# Mutations in a nanobody directed at an HTH LysR-type domain

The binder covers a mostly helical surface of an HTH LysR-type domain-containing protein from Eubacteriales, where hydrophobic side chains lie among acidic and basic ones.

Target sequence: MTIQQIQYFLMAAEKMSFTETAKVMYVSQPAVSRQISLLEEEIGLELFRRNKSTLQLTGAGERLVAFFSKTFQEYREIRNELKTDAHKLSGVVTLGSTAVG

Starting binder, a 120-residue nanobody (VHH): QVQLQESGGGLVQAGGSLRLSCAASGSVDVFLRMDWDRQAPGKQRELVATIRPFEDPDYADSVKGRFTISRDNAKNTVYLQMNSLKPEDTAVYYCNARIVTKAMRLGDYWGQGTQVTVSS

Here is the predicted structure of the unmutated complex.
Amino acid sequence: MTIQQIQYFLMAAEKMSFTETAKVMYVSQPAVSRQISLLEEEIGLELFRRNKSTLQLTGAGERLVAFFSKTFQEYREIRNELKTDAHKLSGVVTLGSTAVG
Amino acid sequence: QVQLQESGGGLVQAGGSLRLSCAASGSVDVFLRMDWDRQAPGKQRELVATIRPFEDPDYADSVKGRFTISRDNAKNTVYLQMNSLKPEDTAVYYCNARIVTKAMRLGDYWGQGTQVTVSS
């Protein structure tokens, strides 16, 4: 399972259209469809129900939209904290050398 | 039920700043997407900024570098910081969102809008 597959999945859940997802992500519709199918194969569950004229989320799809959205939010928060901590560690050494007295 | 409420609009001089807030109340679990749109008198509604959990924010060309969208997940609130305001920014600003509720259902929700007026 890849980050790109999850991003395509979340965008498709937003757009409810593989064609519109492909436009926003600057790729072909078959590429979006293939990557989402690979994600579904790895999970072992269908996330979308593909009717002739409509796209719908399954119950598993709805639950995974919530899970992946929260996971990405937490990941980005942690990544930002780690970047800030790396900067602070660099700054702490310098600060001690410039103190008066 | 989920409700969105905008605040922070008002009258400001050109070159000034405003900060809009969009607070979601009710059974909110997570935002899948939050947008700020605007509509000036006699013009079509236009997308201003979008925030999603899985990518960096996106902005309309007309506001890039001046507007910043941000999110406070603990408060279920999204902000639009508007700097270097121009008379052309005068519009009703709307927030809208695609939200997963605590019952694990996706829905689309809209606020009522807040007026921003930028005078010369």

Numbering is sequential along each chain and follows no antibody scheme. Every structure and every effect on binding described here comes from computation rather than experiment. Each step mutates the current lead, initially the starting binder, and is compared with it.

Step 1. The Arg105→Lys form is predicted to perform better against the target than the current lead. Both residues at this CDR3 position form a salt bridge with target Glu62, but lysine also packs against it, and binder Leu106 gains contact with target Ala13. The slimmer cation may fit more closely. The mutation is carried forward.

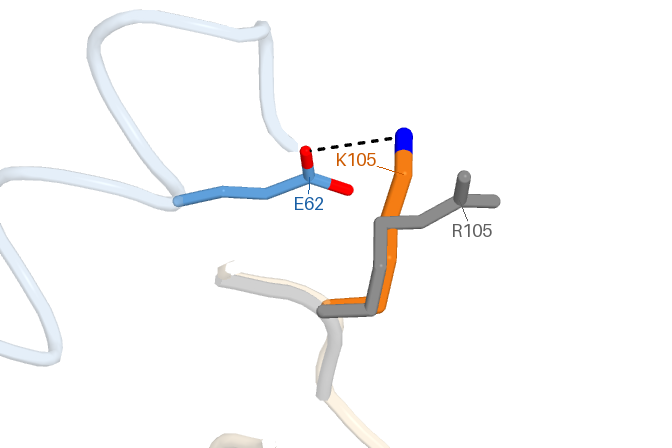
Arg105→Lys beside target Glu62, with the old side chain gray, the new one orange and the target blue. These views use one predicted model apiece and draw its polar contacts as dashes; the discussion ignores those that don't recur across predictions.

Step 2. According to the prediction, the Arg33→Leu variant binds far worse than the current lead. Arg33 in CDR1 lies against target Glu14 and pairs with its charge; with leucine, the binder cannot be placed reliably. Losing a partner for that carboxylate is the likely cause, and arginine stays.

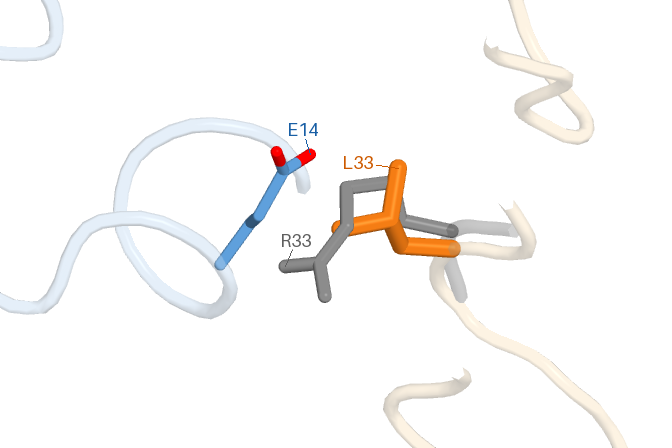
Arg33→Leu beside target Glu14.

Step 3. For the Met104→Pro variant, computed affinity stays about level. In CDR3, methionine touches target Arg63 and Ala66, whereas proline touches Glu62 and Arg63. Contact with target Val65 passes from binder Leu106 to Val100. These exchanges appear to balance, and the current lead is unchanged.

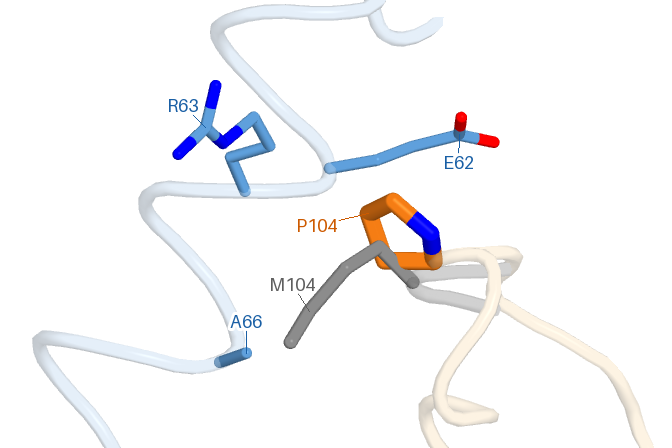
Met104→Pro with target Glu62, Arg63 and Ala66.

Step 4. Phe54→Asn is expected to weaken binding greatly. Phe54 in CDR2 nestles among target Gln7, Leu10, Met11 and Phe72, and its backbone hydrogen-bonds to Gln7. The variant has no dependable binding geometry, probably because a small polar amide cannot cover this largely hydrophobic patch. Phenylalanine is kept.

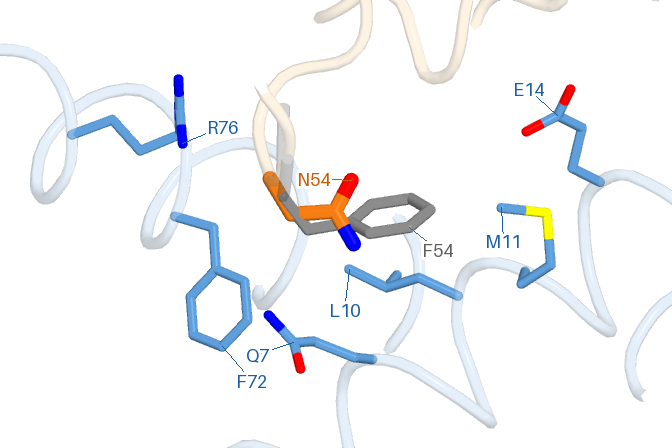
Phe54→Asn with target Gln7, Leu10, Met11 and Phe72.

Step 5. With Phe54→Gly introduced, predicted affinity falls steeply. Glycine gives up the ring's packing and only grazes target Phe72, Gln73 and Arg76. Target Gln73 also loses its packing with binder Pro53 and its hydrogen bond with binder Asn73, suggesting that the ring helps seat other residues. The mutation is dropped.

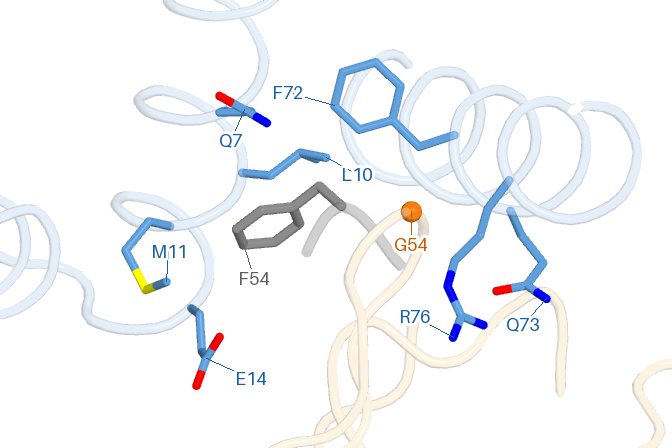
Phe54→Gly with target Gln7, Leu10, Met11, Phe72, Gln73 and Arg76.

Step 6. When Arg52→Pro + Phe54→Arg + Leu106→Met enter the binder, modelled affinity falls sharply. In the current lead, Arg52 of CDR2 forms a salt bridge with target Glu14, and Leu106 of CDR3 contacts target Ala13, Leu57 and Val65. No credible complex emerges for the variant, which is discarded. Putting a charge on the patch under Phe54 could be enough, but the three effects cannot be separated.

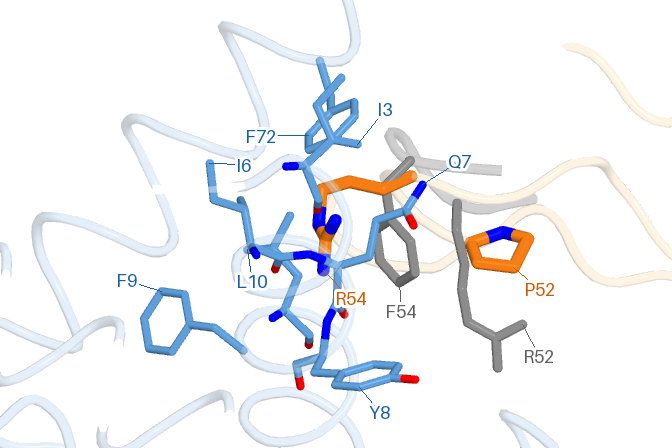
Phe54→Arg and Arg52→Pro overlaid on the earlier design's pose, near target Gln7, Leu10 and Phe72.

Step 7. The Phe31→His form is predicted to perform far worse than the current lead. Phe31 in CDR1 only brushes target Ser69 and Gln73, yet with histidine the binder's placement becomes uncertain. The contacts do not explain this; the phenyl ring might support the loop's shape. Phenylalanine stays.

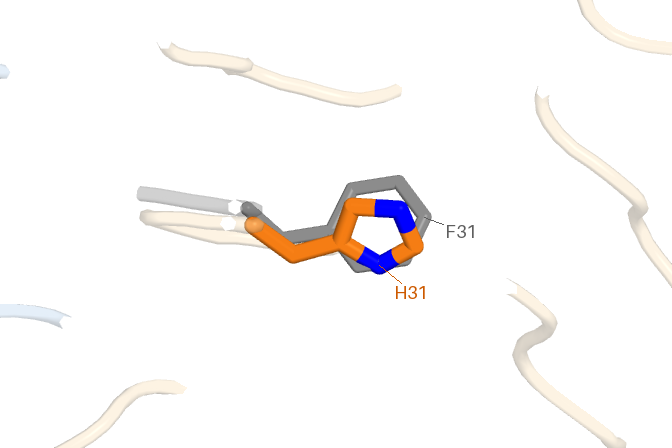
Phe31→His, with no target residue near enough to be drawn.

Step 8. According to the prediction, the Leu32→Phe variant binds far worse than the current lead. Either CDR1 residue contacts target Leu10, Ala13, Glu14 and Val65, but the surroundings shift. Binder Arg33 approaches the like charge of target Lys15, and binder Arg98 trades packing on target Glu14 for a hydrogen bond to its backbone. Binder Phe54 loses packing on target Gln7, and binder Asn73 its hydrogen bond to target Gln73. The ring seems too bulky, and leucine is retained.

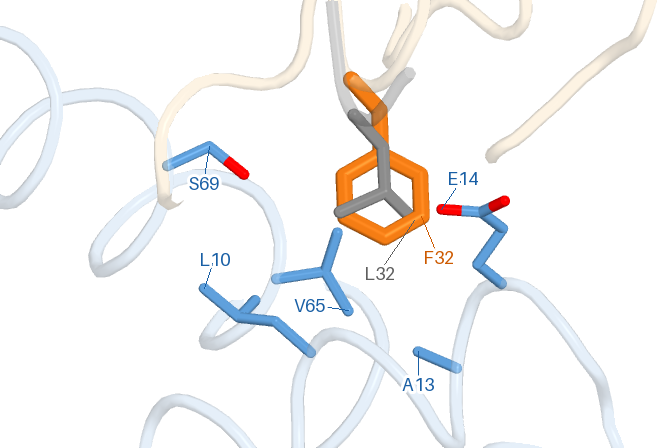
Leu32→Phe with target Leu10, Ala13, Glu14 and Val65.

Step 9. For the Arg52→Lys variant, computed affinity falls markedly. Arginine rests on target Met11 and Glu14 and forms a salt bridge with the latter, close to target Lys15. Lysine keeps the charge but yields no reliable complex, which suggests that the reach or broad hydrogen bonding of the guanidinium group matters. Arginine stays.

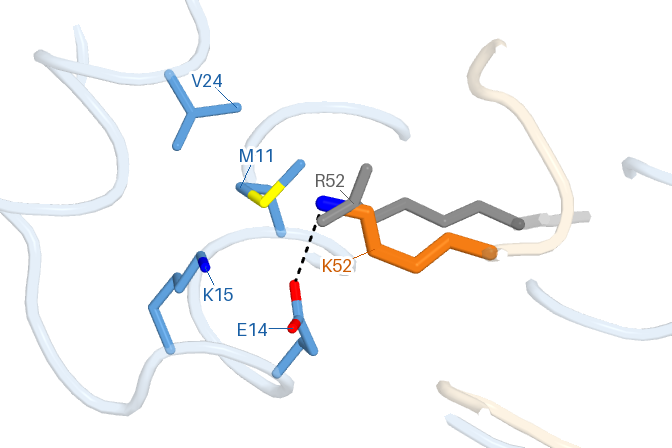
Arg52→Lys with target Met11, Glu14 and Lys15.

Step 10. Leu32→Ile + Arg52→Ser + Phe54→Tyr is expected to weaken binding severely. The original residues together cover target Leu10, Met11 and Glu14, while the variant has no well-defined binding mode and is set aside. Serine cannot supply the Arg52 salt bridge, a plausible cause, though no mutation is isolated.

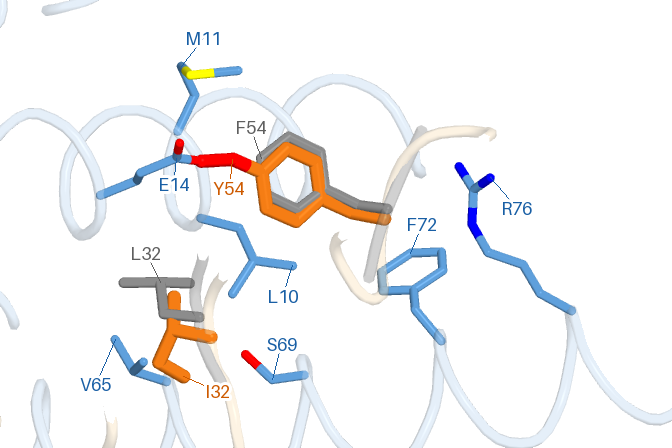
Phe54→Tyr and Leu32→Ile with target Leu10, Met11, Glu14, Val65 and Phe72.

Step 11. With Val30→Trp + Phe31→His + Val100→Met introduced, predicted affinity falls steeply. Val30 in CDR1 lies against target Ala66, Ser69 and Lys70, and Val100 in CDR3 against Ala66. The variant cannot be positioned with confidence and is dropped. Larger side chains may crowd this helix, but Phe31→His alone already causes a large loss.

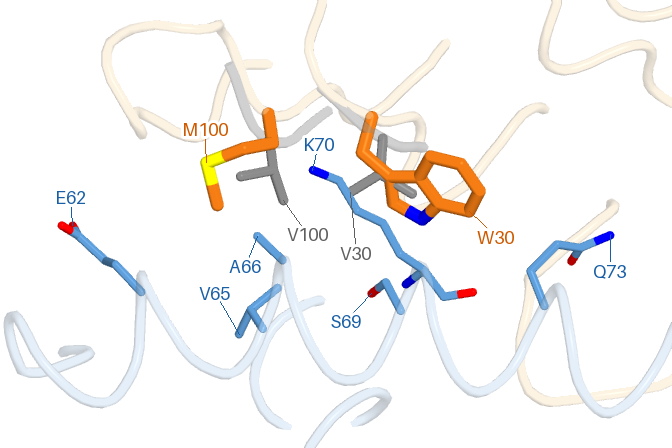
Val30→Trp and Val100→Met with target Val65, Ala66, Ser69 and Lys70.

Step 12. When Pro53→Glu + Lys105→Leu + Leu106→Trp enter the binder, modelled affinity falls sharply. Pro53 in CDR2 contacts target Ser69 and Gln73 in the current lead; the variant's contacts are uncertain. A looser CDR2, loss of the salt bridge to target Glu62, or excess bulk near target Leu57 and Val65 could each contribute. None of the three is kept.

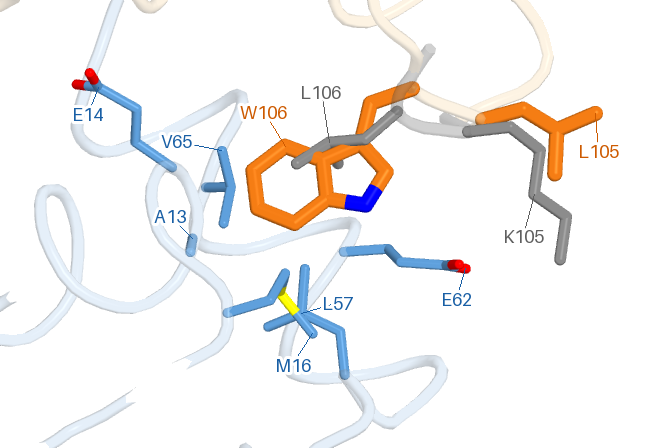
Leu106→Trp and Lys105→Leu overlaid on the earlier design's pose, near target Ala13, Leu57, Glu62 and Val65.

Step 13. The Arg52→Lys + Asp56→His + Leu106→His form is predicted to perform far worse than the current lead. Histidines replace the CDR2 partner of target Arg76 and a hydrophobic contact with target Leu57, and no trustworthy complex results. Because Arg52→Lys is damaging alone, little follows about either histidine. The current lead stands.

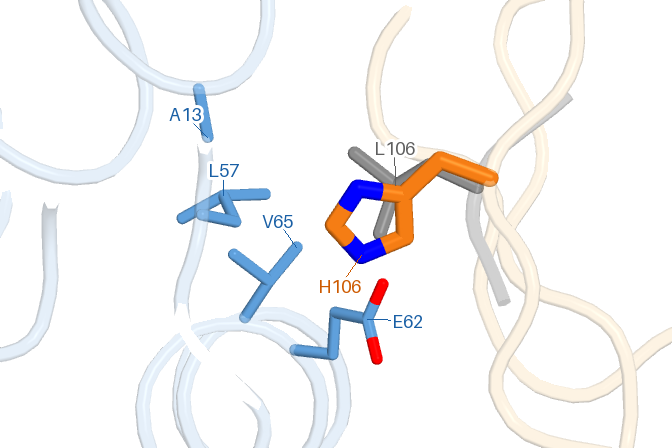
Leu106→His overlaid on the earlier design's pose, near target Ala13, Leu57, Glu62 and Val65.

Step 14. According to the prediction, the Asp29→Ser + Glu55→Leu + Thr101→Asn variant binds far better than the current lead. Glu55 in CDR2 only skims target Met11 and Arg76, whereas leucine packs against target Met25 and hydrogen-bonds to Arg76 through its own backbone. Binder Pro53 adds a backbone hydrogen bond to the same arginine and contact with target Phe72. In CDR1, Ser29 replaces a salt bridge to target Lys70 with a hydrogen bond, while CDR3 position 101 makes no persistent contact in either form. Binder Asn73 switches from hydrogen bonding to packing at target Gln73, and binder Met104 and Leu106 lose target Arg63 and Ala13, respectively. Closer seating of CDR2 may explain the gain, although no single mutation can be credited. All three are carried forward.

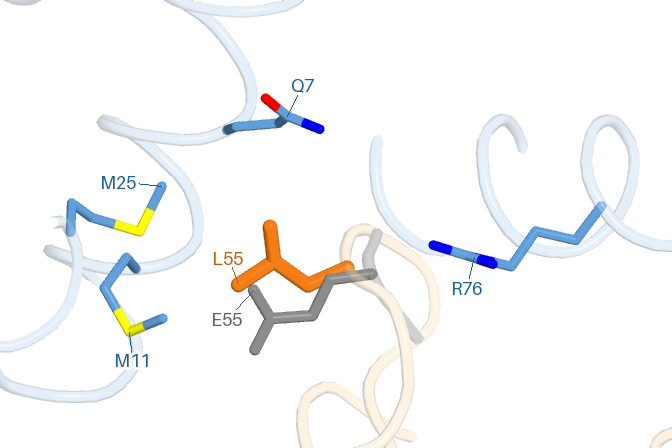
Glu55→Leu with target Gln7, Met11, Met25 and Arg76.

Step 15. For the Leu32→Trp variant, computed affinity falls far below that of the current lead. Tryptophan keeps target Ala13, Glu14 and Val65 but loses Leu10. Binder Arg98 gives up its hydrogen bond to target Ala13 and its packing on Glu14, binder Lys105 stops packing on target Glu62, and binder Arg33 again nears target Lys15. As with phenylalanine, bulk appears to displace the neighbours. Leucine stays.

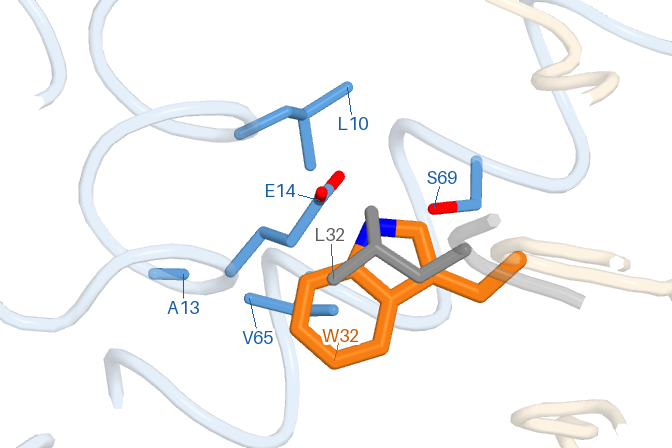
Leu32→Trp with target Leu10, Ala13, Glu14 and Val65.

Step 16. Met34→Ser + Phe54→Tyr + Met104→Pro is expected to leave binding about as it is. Tyrosine preserves the contacts of phenylalanine and adds hydrogen bonds to target Glu14 and the backbone of target Met11. Binder position 104 moves from target Ala66 to Arg63, binder Leu106 regains target Ala13, and CDR1 position 34 has no lasting contact either way. The cost of burying a hydroxyl, or the other mutations, may offset the new bonds. The current lead is unchanged.

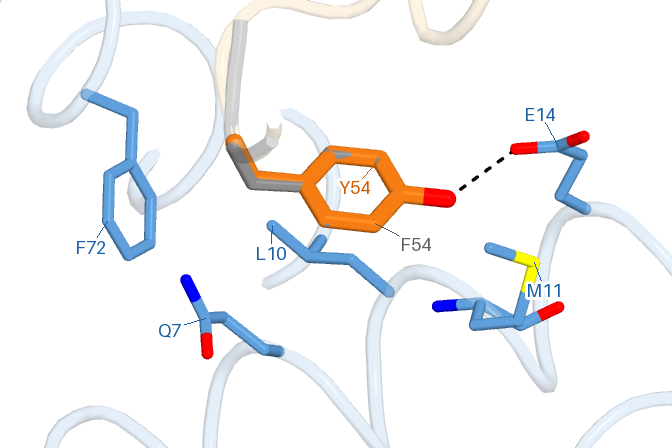
Phe54→Tyr with target Gln7, Leu10, Met11, Glu14 and Phe72.

Step 17. With Leu32→Ser + Pro53→Trp + Asp56→Trp introduced, predicted affinity falls steeply. The mutations remove the leucine lying on target Leu10 and Val65, the proline against target Ser69, Phe72 and Gln73, and the charge paired with target Arg76. No reliable complex is obtained, perhaps because lost packing combines with crowding in CDR2. The variant is discarded.

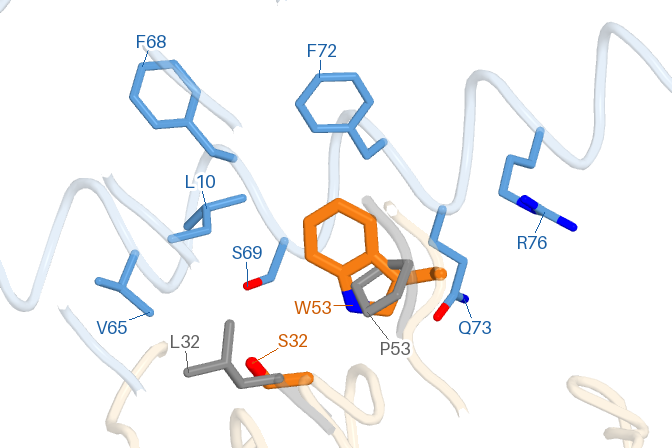
Pro53→Trp and Leu32→Ser with target Leu10, Val65, Ser69, Phe72, Gln73 and Arg76.

The best design overall comes from step 14 and carries Asp29→Ser + Glu55→Leu + Thr101→Asn + Arg105→Lys. It is predicted to bind far better than the starting binder, with a confidently modelled interface.

Final sequence: QVQLQESGGGLVQAGGSLRLSCAASGSVSVFLRMDWDRQAPGKQRELVATIRPFLDPDYADSVKGRFTISRDNAKNTVYLQMNSLKPEDTAVYYCNARIVNKAMKLGDYWGQGTQVTVSS

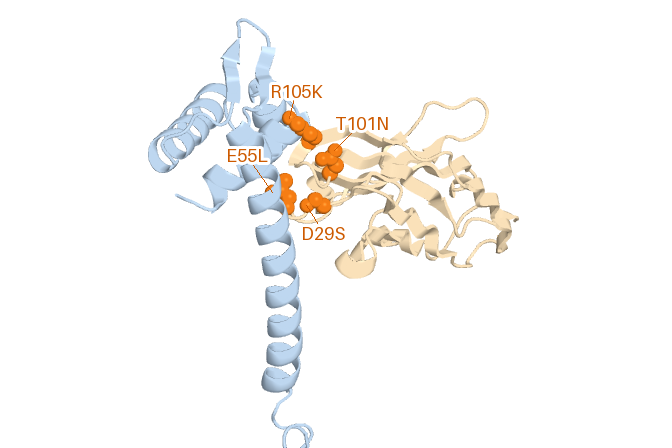
The final complex, with the target pale blue, the binder pale orange and side chains that differ from the start as orange spheres.

The predictions favor a hydrophobic centre flanked by matched charges. Binder position 54 needs an aromatic ring against target Leu10, Met11 and Phe72: phenylalanine serves, and tyrosine appears tolerated in one combination. Binder position 32 suits leucine, between target Leu10, Ala13 and Val65. Arginines at binder positions 33 and 52 pair with target Glu14, whereas lysine is preferred at 105, opposite target Glu62. The favored CDR2 also has Pro53, Leu55 and Asp56, all engaging target Arg76, with the leucine reaching target Met25, although these positions are varied only alongside others. Position 104 accepts methionine or proline.

The predictions disfavor aromatic bulk at binder position 32, small side chains at 54, and leucine in place of Arg33. They also warn against seemingly mild changes, including lysine for Arg52 and histidine for Phe31, even though the latter scarcely meets the target.